Biochemist: The target is the DUF732 domain-containing protein from Mycolicibacterium rhodesiae.

Target sequence: MVALVAVTAAGTAHADVDPTSYYDDLRSWGDFQVDASNENYFLSLASIVCNMENAGISGSDIGDYIARRESLTNRQGSRIQLSASIYICTQLHPNLLAPGH

Starting minibinder: MLSKEEIEKLRSLIIRALKKMGVSERLARHHAKGIVKHAKKAKTYKEGLKVVRWFLGAYVNTPGELPNPTYEEAIRALDEEIKKAQ

Predicted complex (target, then binder):
Amino acid sequence: MVALVAVTAAGTAHADVDPTSYYDDLRSWGDFQVDASNENYFLSLASIVCNMENAGISGSDIGDYIARRESLTNRQGSRIQLSASIYICTQLHPNLLAPGH
Amino acid sequence: MLSKEEIEKLRSLIIRALKKMGVSERLARHHAKGIVKHAKKAKTYKEGLKVVRWFLGAYVNTPGELPNPTYEEAIRALDEEIKKAQ
Repeated sequence: MVALVAVTAAGTAHADVDPTSYYDDLRSWGDFQVDASNENYFLSLASIVCNMENAGISGSDIGDYIARRESLTNRQGSRIQLSASIYICTQLHPNLLAPGH
Repeated sequence: MLSKEEIEKLRSLIIRALKKMGVSERLARHHAKGIVKHAKKAKTYKEGLKVVRWFLGAYVNTPGELPNPTYEEAIRALDEEIKKAQ
């Protein structure tokens, strides 16, 4: 599990971490304006997502947490969670493969 | 390691499931490419399907571009595939 490392290395261009696609995916939902002034903010959210993923928390619960923390709609929180999990988080925690997640 | 054939089965399955959930074909293909990068790291096809299951579960809160997703039907079909897989 290396989710924290993936976020902290975003500027280093590790092979599995793709911040450009993350920002593009965020834009594609239509909910977010992502530009140079707030890229670090969205990366910090991705770091939270990856840390919670490493702790075995379900994607939907992560999205709900982001929504409450950032005062966003649940849809918006889930969209951040999905984009981060797909493009920034490098590995899923083994507990996520258990039934019931 | 998953075979090329198994990886393509995962990709096709993800796209079909996302489209059932109301995700456009274009976005379903984009997300499937990314999700497959994670799922193909699994040791077995069944484990790969469980990784897919984790990603697709999050779409309950993030309906696709269409208003009428059949999320529960798509998840049920995926759970059946997991039960059948090795």

Every structure and binding effect here is a computer prediction rather than a measurement.

What happens when the binder takes L27Y?

Structural biologist: Predicted affinity decreases sharply. Leu27, in the binder's second helix, rests against the target's Trp29, whereas tyrosine lies against neighboring Ser28. Binder His30 gains contact with target Tyr87, but binder Ala58 and Thr62 lose their packing with target Gly59 and Arg79, respectively. The larger ring may shift how the binder sits, and the starting design remains the parent.

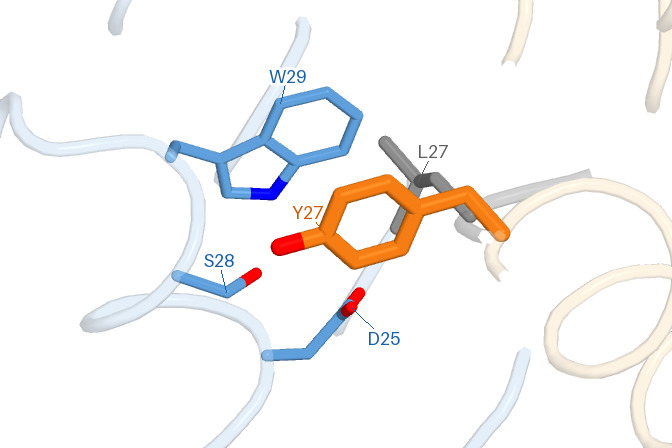
L27Y near target Asp25, Ser28 and Trp29, with the old side chain in gray, the new one in orange and target residues in blue. In every panel, a dashed line is a polar contact in that particular model; a bond that most other predictions lack is treated as absent in the text.

Biochemist: What about H31F, a turn along the same helix?

Structural biologist: It comes out far behind in the prediction. Binder His31 hydrogen-bonds to the target's Asp25 and nestles against its Trp29 and Ile86. With phenylalanine, the binder cannot be placed reliably. A ring is still present, but it cannot make that hydrogen bond, which may be the problem.

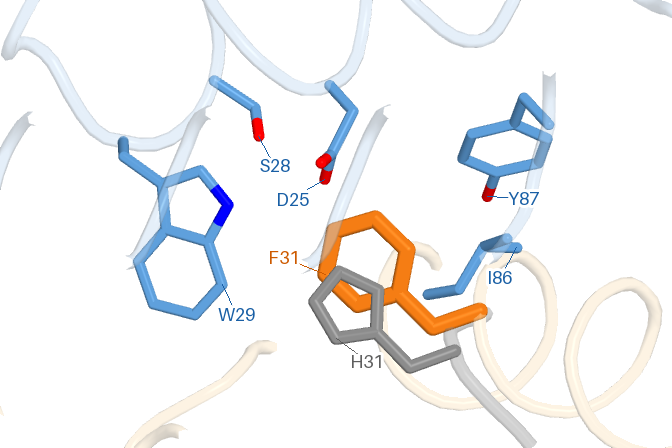
H31F with target Asp25, Trp29 and Ile86.

Biochemist: And W54K, in the third helix?

Structural biologist: That is predicted to be severely damaging. Binder Trp54 spreads across the target's Glu53, Gly59, Ser85 and Leu96, while the lysine design has no dependable bound arrangement. Lysine could in principle pair with Glu53, but a thin, charged chain probably cannot replace the broad indole surface.

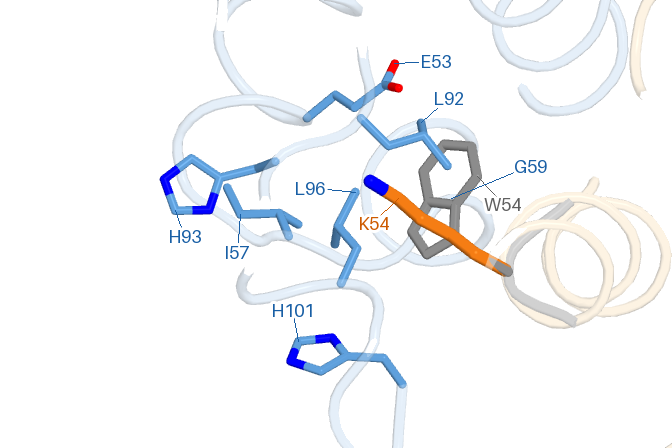
W54K overlaid on the parent's bound position, near target Glu53, Gly59 and Leu96.

Biochemist: Back at binder position 27, how does L27F do?

Structural biologist: It is computed to be strongly unfavorable. Phenylalanine keeps leucine's contact with target Trp29, and binder Trp54 adds one with target Ser58, so the contacts don't explain the drop. Together with tyrosine, it suggests that aromatic rings fit poorly here.

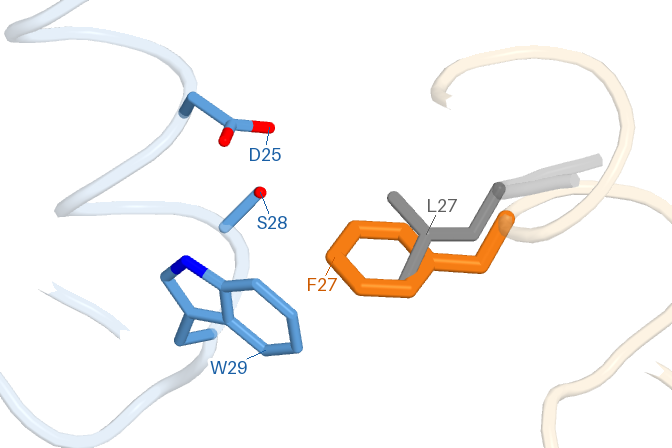
L27F beside target Asp25, Ser28 and Trp29.

Biochemist: What does V51P do?

Structural biologist: Predicted affinity decreases a great deal. Val51, in the binder's third helix, touches the target's Leu92 and Leu97, and proline retains only Leu97. Proline also lacks the backbone NH that helical hydrogen bonding uses, so it may distort the helix carrying Trp54.

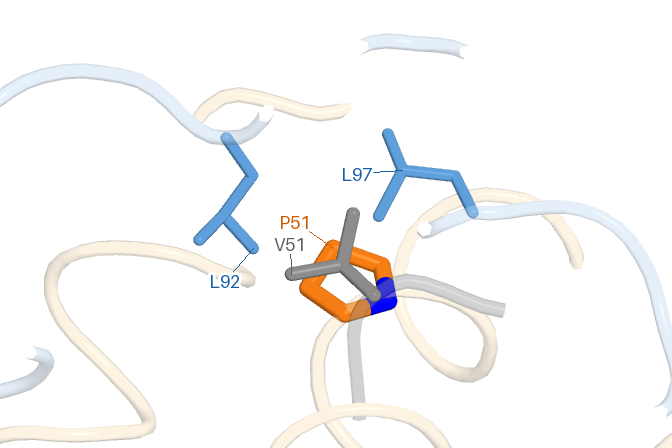
V51P with target Leu92 and Leu97.

Biochemist: Suppose H31K and E47Q go in together?

Structural biologist: The pair comes out far behind the parent in the prediction, with no trustworthy placement on the target. Binder Glu47, in the third helix, only grazes target Leu97 in the parent, whereas binder His31 engages target Asp25, Trp29 and Ile86. Losing histidine is the likelier cause, but this design cannot separate the substitutions.

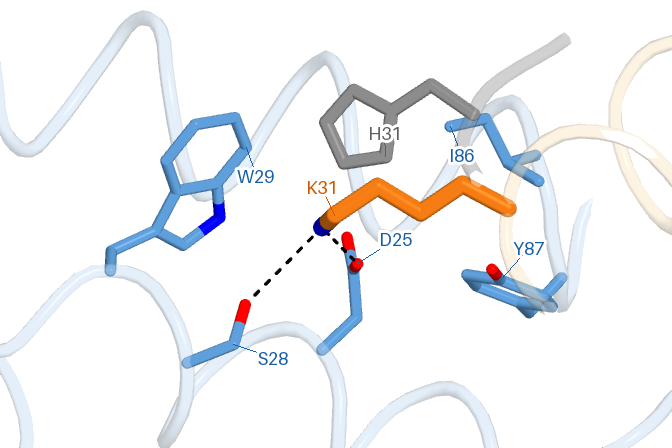
H31K near target Asp25, Trp29 and Ile86.

Biochemist: How does W54L fare?

Structural biologist: Leucine is predicted to be highly damaging. Tryptophan's contacts with target Glu53, Gly59, Ser85 and Leu96 give way to an uncertain complex. Since leucine is nonpolar, hydrophobicity alone seems insufficient, and the ring's size and flatness probably matter.

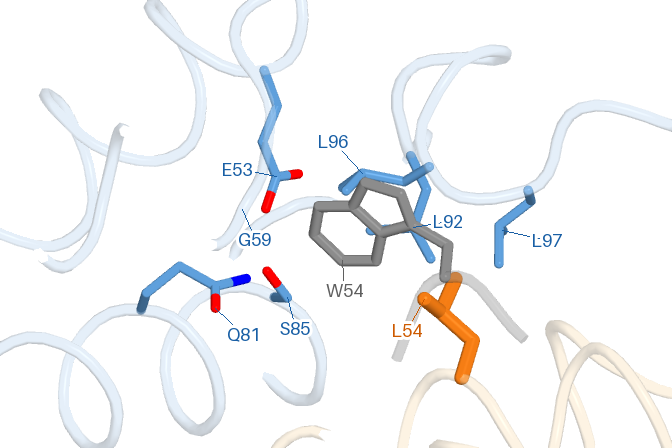
W54L among target Glu53, Gly59, Ser85 and Leu96.

Biochemist: And H31I combined with W54Y?

Structural biologist: That design is computed to be very unfavorable. Isoleucine loses histidine's hydrogen bond and merely brushes target Asp25, Ile86 and Tyr87. Tyrosine leaves target Glu53, Gly59 and Ser85, lying against Leu92, Leu96 and Leu97. Other contacts shift too: binder Tyr59 reaches target Trp29, and binder Asn61 loses its hydrogen bond to target Ser78. Either substitution could be responsible.

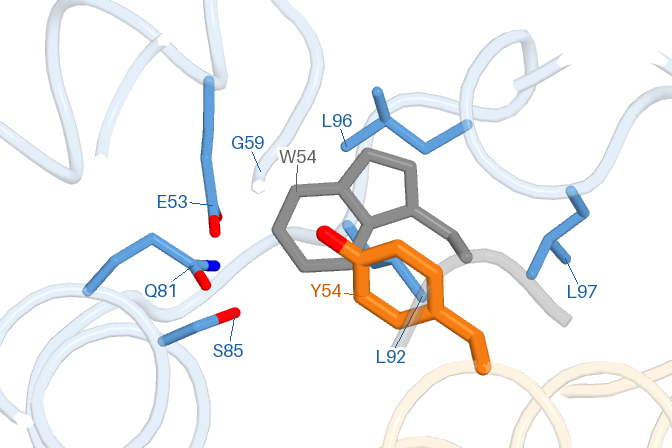
W54Y with target Glu53, Ser85, Leu92, Leu96 and Leu97.

Biochemist: What comes of T62V with T70S?

Structural biologist: Predicted affinity increases, and this design becomes the parent. At the end of the binder's third helix, valine keeps threonine's contacts with target Trp29, Ser78, Arg79 and Leu82. A backbone hydrogen bond to Arg79 appears there, although binder Asn61 loses its bond to Ser78. Valine has threonine's shape with a methyl replacing the hydroxyl, which plausibly suits these partly nonpolar surroundings. Position 70, in the binder's fourth helix, has no persistent target contact before or after, but a contribution from serine cannot be excluded.

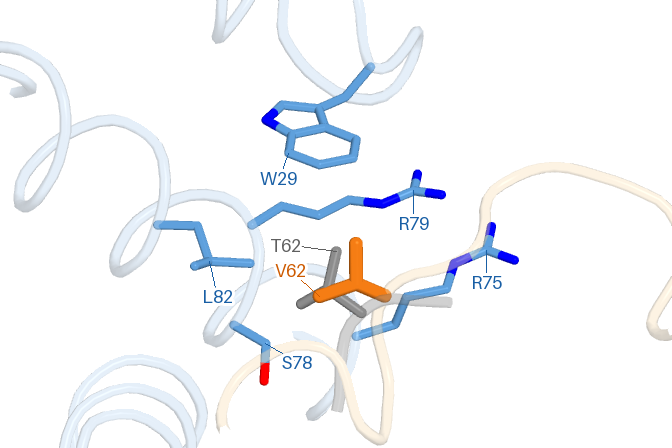
T62V amid target Trp29, Ser78, Arg79 and Leu82.

Biochemist: On that parent, what is the effect of P63L?

Structural biologist: It is predicted to be advantageous and is carried forward with T62V and T70S. Pro63, in the loop after the binder's third helix, only skims target Arg75 and Arg79 in the parent. Leu63 makes a backbone hydrogen bond to Arg75, perhaps because removing proline's ring lets the loop adjust. The gain comes despite binder Leu27 losing its packing with target Trp29, and binder Trp54 and Ala58 losing theirs with target Gly59.

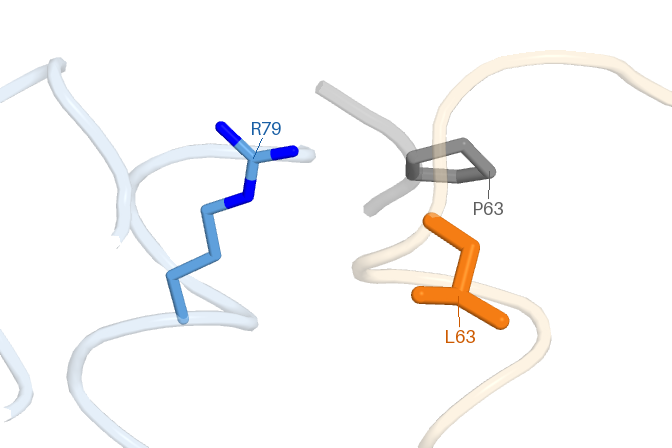
P63L beside target Arg79.

Biochemist: What if that position changes again, with L63R?

Structural biologist: Arginine comes out behind in the prediction, so leucine stays. The backbone hydrogen bond to target Arg75 fades to a light touch. Binder Val51 loses target Leu97, and binder Trp54 trades target Leu92 for His93. A positive charge may be unwelcome near the target's Arg75 and Arg79.

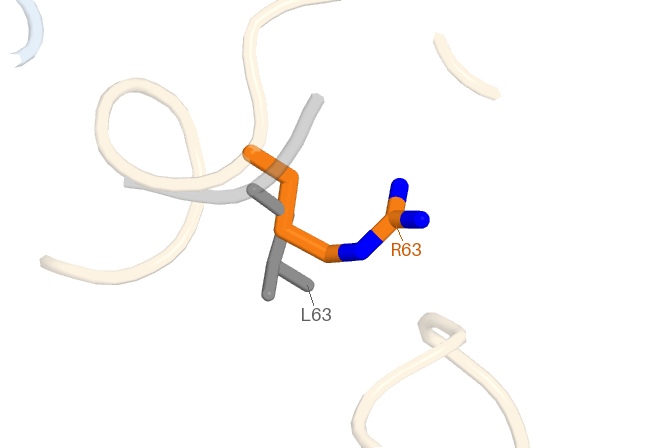
L63R, with no target residue near enough to be drawn.

Biochemist: How about A58Q?

Structural biologist: It is predicted to be tolerated, with essentially no change, and the parent is kept. Ala58, in the binder's third helix, lightly touches target Gln81 and Leu82. Glutamine sits more fully against Leu82, so there seems to be room for a longer side chain but little reward.

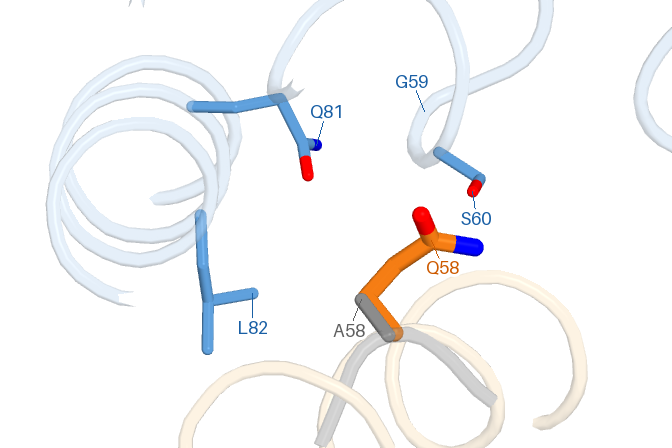
A58Q near target Gly59, Gln81 and Leu82.

Biochemist: What do E47Q and Y59F do together?

Structural biologist: Predicted affinity decreases steeply. In the binder's third helix, Gln47 just reaches target His101, where glutamate has no lasting contact, and Phe59 preserves tyrosine's packing against target Leu82. Binder His30 gains a hydrogen bond to target Tyr87, but binder His31 loses packing with target Asp25 and Ile86. Tyrosine's hydroxyl might help organize that region, though neither substitution is isolated here.

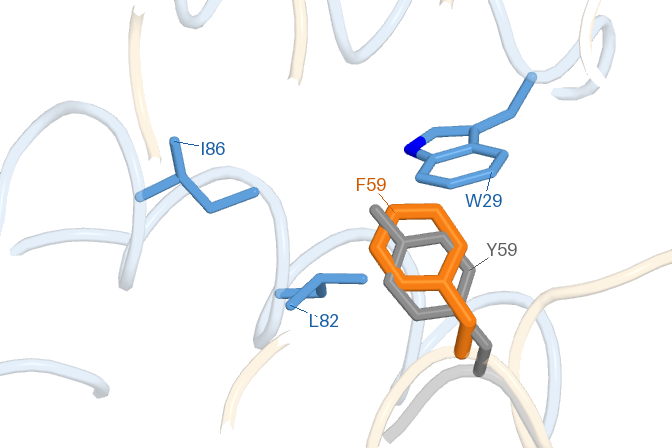
Y59F with target Trp29, Leu82 and Ile86.

Biochemist: And G34P together with R53V?

Structural biologist: This combination is computed to be strongly unfavorable. In the binder's second helix, proline presses against target Ile86 and Tyr87, which glycine hardly reaches. Position 53, in the third helix, has no consistent target contact either way. Binder Glu47 gains target Leu97, but binder His30 loses its backbone hydrogen bond to target Tyr87, and binder His31 and Trp54 lose packing with target Asp25 and Leu92, respectively. Proline may bend the helix, though valine could also contribute.

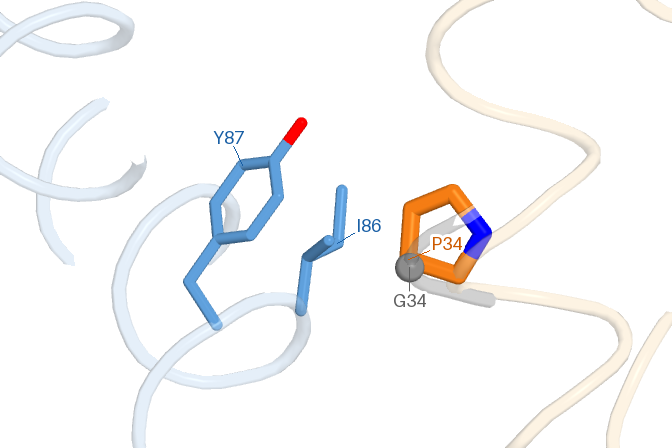
G34P beside target Ile86 and Tyr87.

Biochemist: Where does A58V land?

Structural biologist: It comes out about level in the prediction and is not carried forward. Valine fits against target Gly59 and Leu82, compared with alanine's glancing contacts with target Gln81 and Leu82. As with glutamine, extra contact here brings no clear predicted benefit.

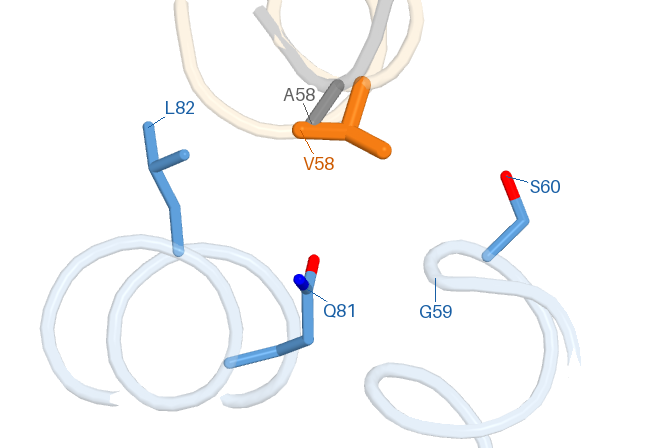
A58V near target Gly59, Gln81 and Leu82.

Biochemist: What about Y59M on its own?

Structural biologist: It is predicted to be very damaging. Methionine makes only faint contact with target Leu82, where tyrosine sits snugly, and binder His31 again loses packing with target Asp25 and Ile86. Both designs lacking Tyr59 share that loss, suggesting that tyrosine supports the neighboring part of the interface.

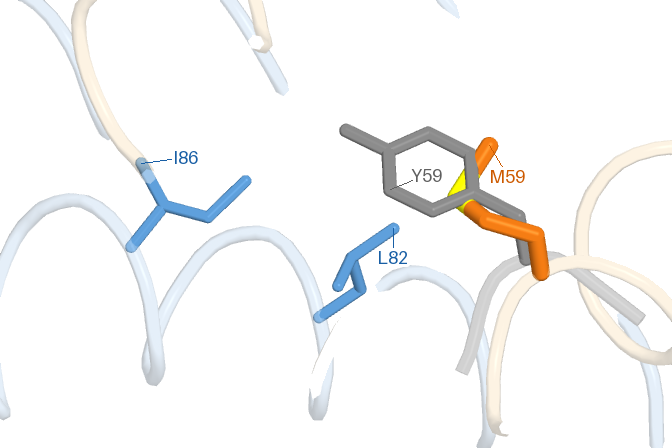
Y59M with target Leu82 and Ile86.

Biochemist: How does the binder respond to F55E?

Structural biologist: There is a large decrease in predicted affinity. Phe55, in the binder's third helix, covers target Ser85 and Ile86, and the glutamate design yields no credible complex. Burying a carboxylate against isoleucine would probably be costly, on top of losing the ring.

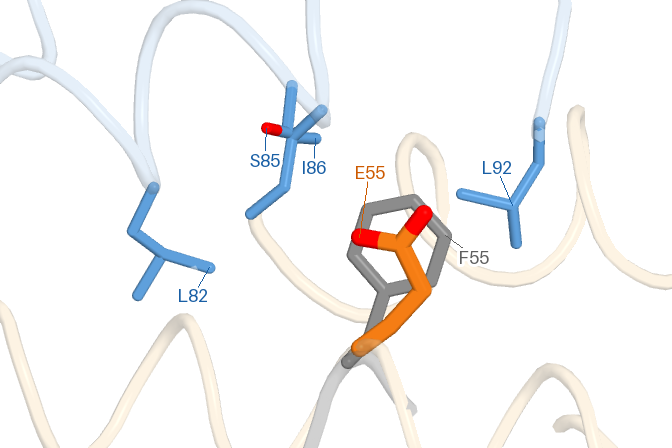
F55E overlaid on the parent's bound position, near target Leu82, Ser85, Ile86 and Leu92.

Biochemist: And H31F in the current parent?

Structural biologist: Once again it comes out far behind in the prediction. The parent's His31 still hydrogen-bonds to target Asp25 and touches Trp29 and Ile86, and phenylalanine leaves the binder's placement unresolved. The substitutions carried forward apparently do not relieve the need for histidine.

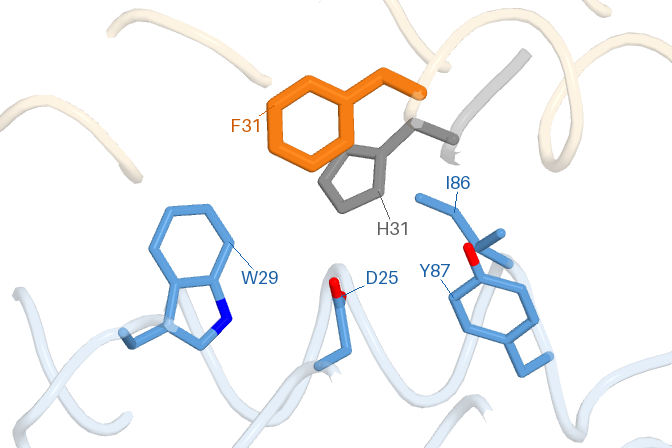
H31F among target Asp25, Trp29, Ile86 and Tyr87.

Biochemist: Which design is best overall?

Structural biologist: The one carrying T62V, P63L and T70S. It comes out far ahead of the starting design in the prediction, and its interface is modelled with confidence.

Final sequence: MLSKEEIEKLRSLIIRALKKMGVSERLARHHAKGIVKHAKKAKTYKEGLKVVRWFLGAYVNVLGELPNPSYEEAIRALDEEIKKAQ

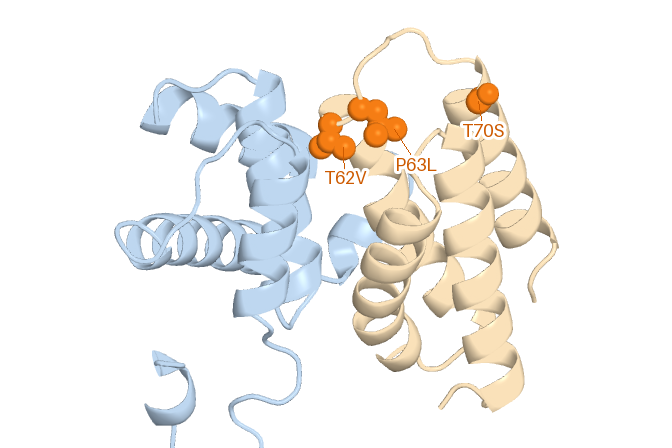
The final complex, with the target in pale blue, the binder in pale orange and side chains that differ from the start as orange spheres.

Biochemist: So what does this target want from a binder?

Structural biologist: The predictions favor an interface carried by the binder's second and third helices. They favor histidine at 31, a polar ring that bonds to target Asp25 while touching Trp29 and Ile86. On the third helix they favor a broad tryptophan at 54, phenylalanine at 55 over target Ser85 and Ile86, tyrosine at 59 against target Leu82, and valine at 51 beside target Leu97. Binder Ile35, His38 and Lys41 also contact the target, but no substitution tests them.

Around the end of the third helix, the predictions favor a compact nonpolar valine at 62, seen only alongside Ser70, and leucine at 63, in a loop that makes backbone hydrogen bonds to target Arg75. Binder position 58 accepts alanine, glutamine or valine about equally.

They argue against aromatic rings at 27, smaller side chains at 54, and charged ones at 54, 55 or 63. Designs that replace His31 or Tyr59, or put proline within the contacting helices, are also computed to be strongly unfavorable, even when they gain new contacts.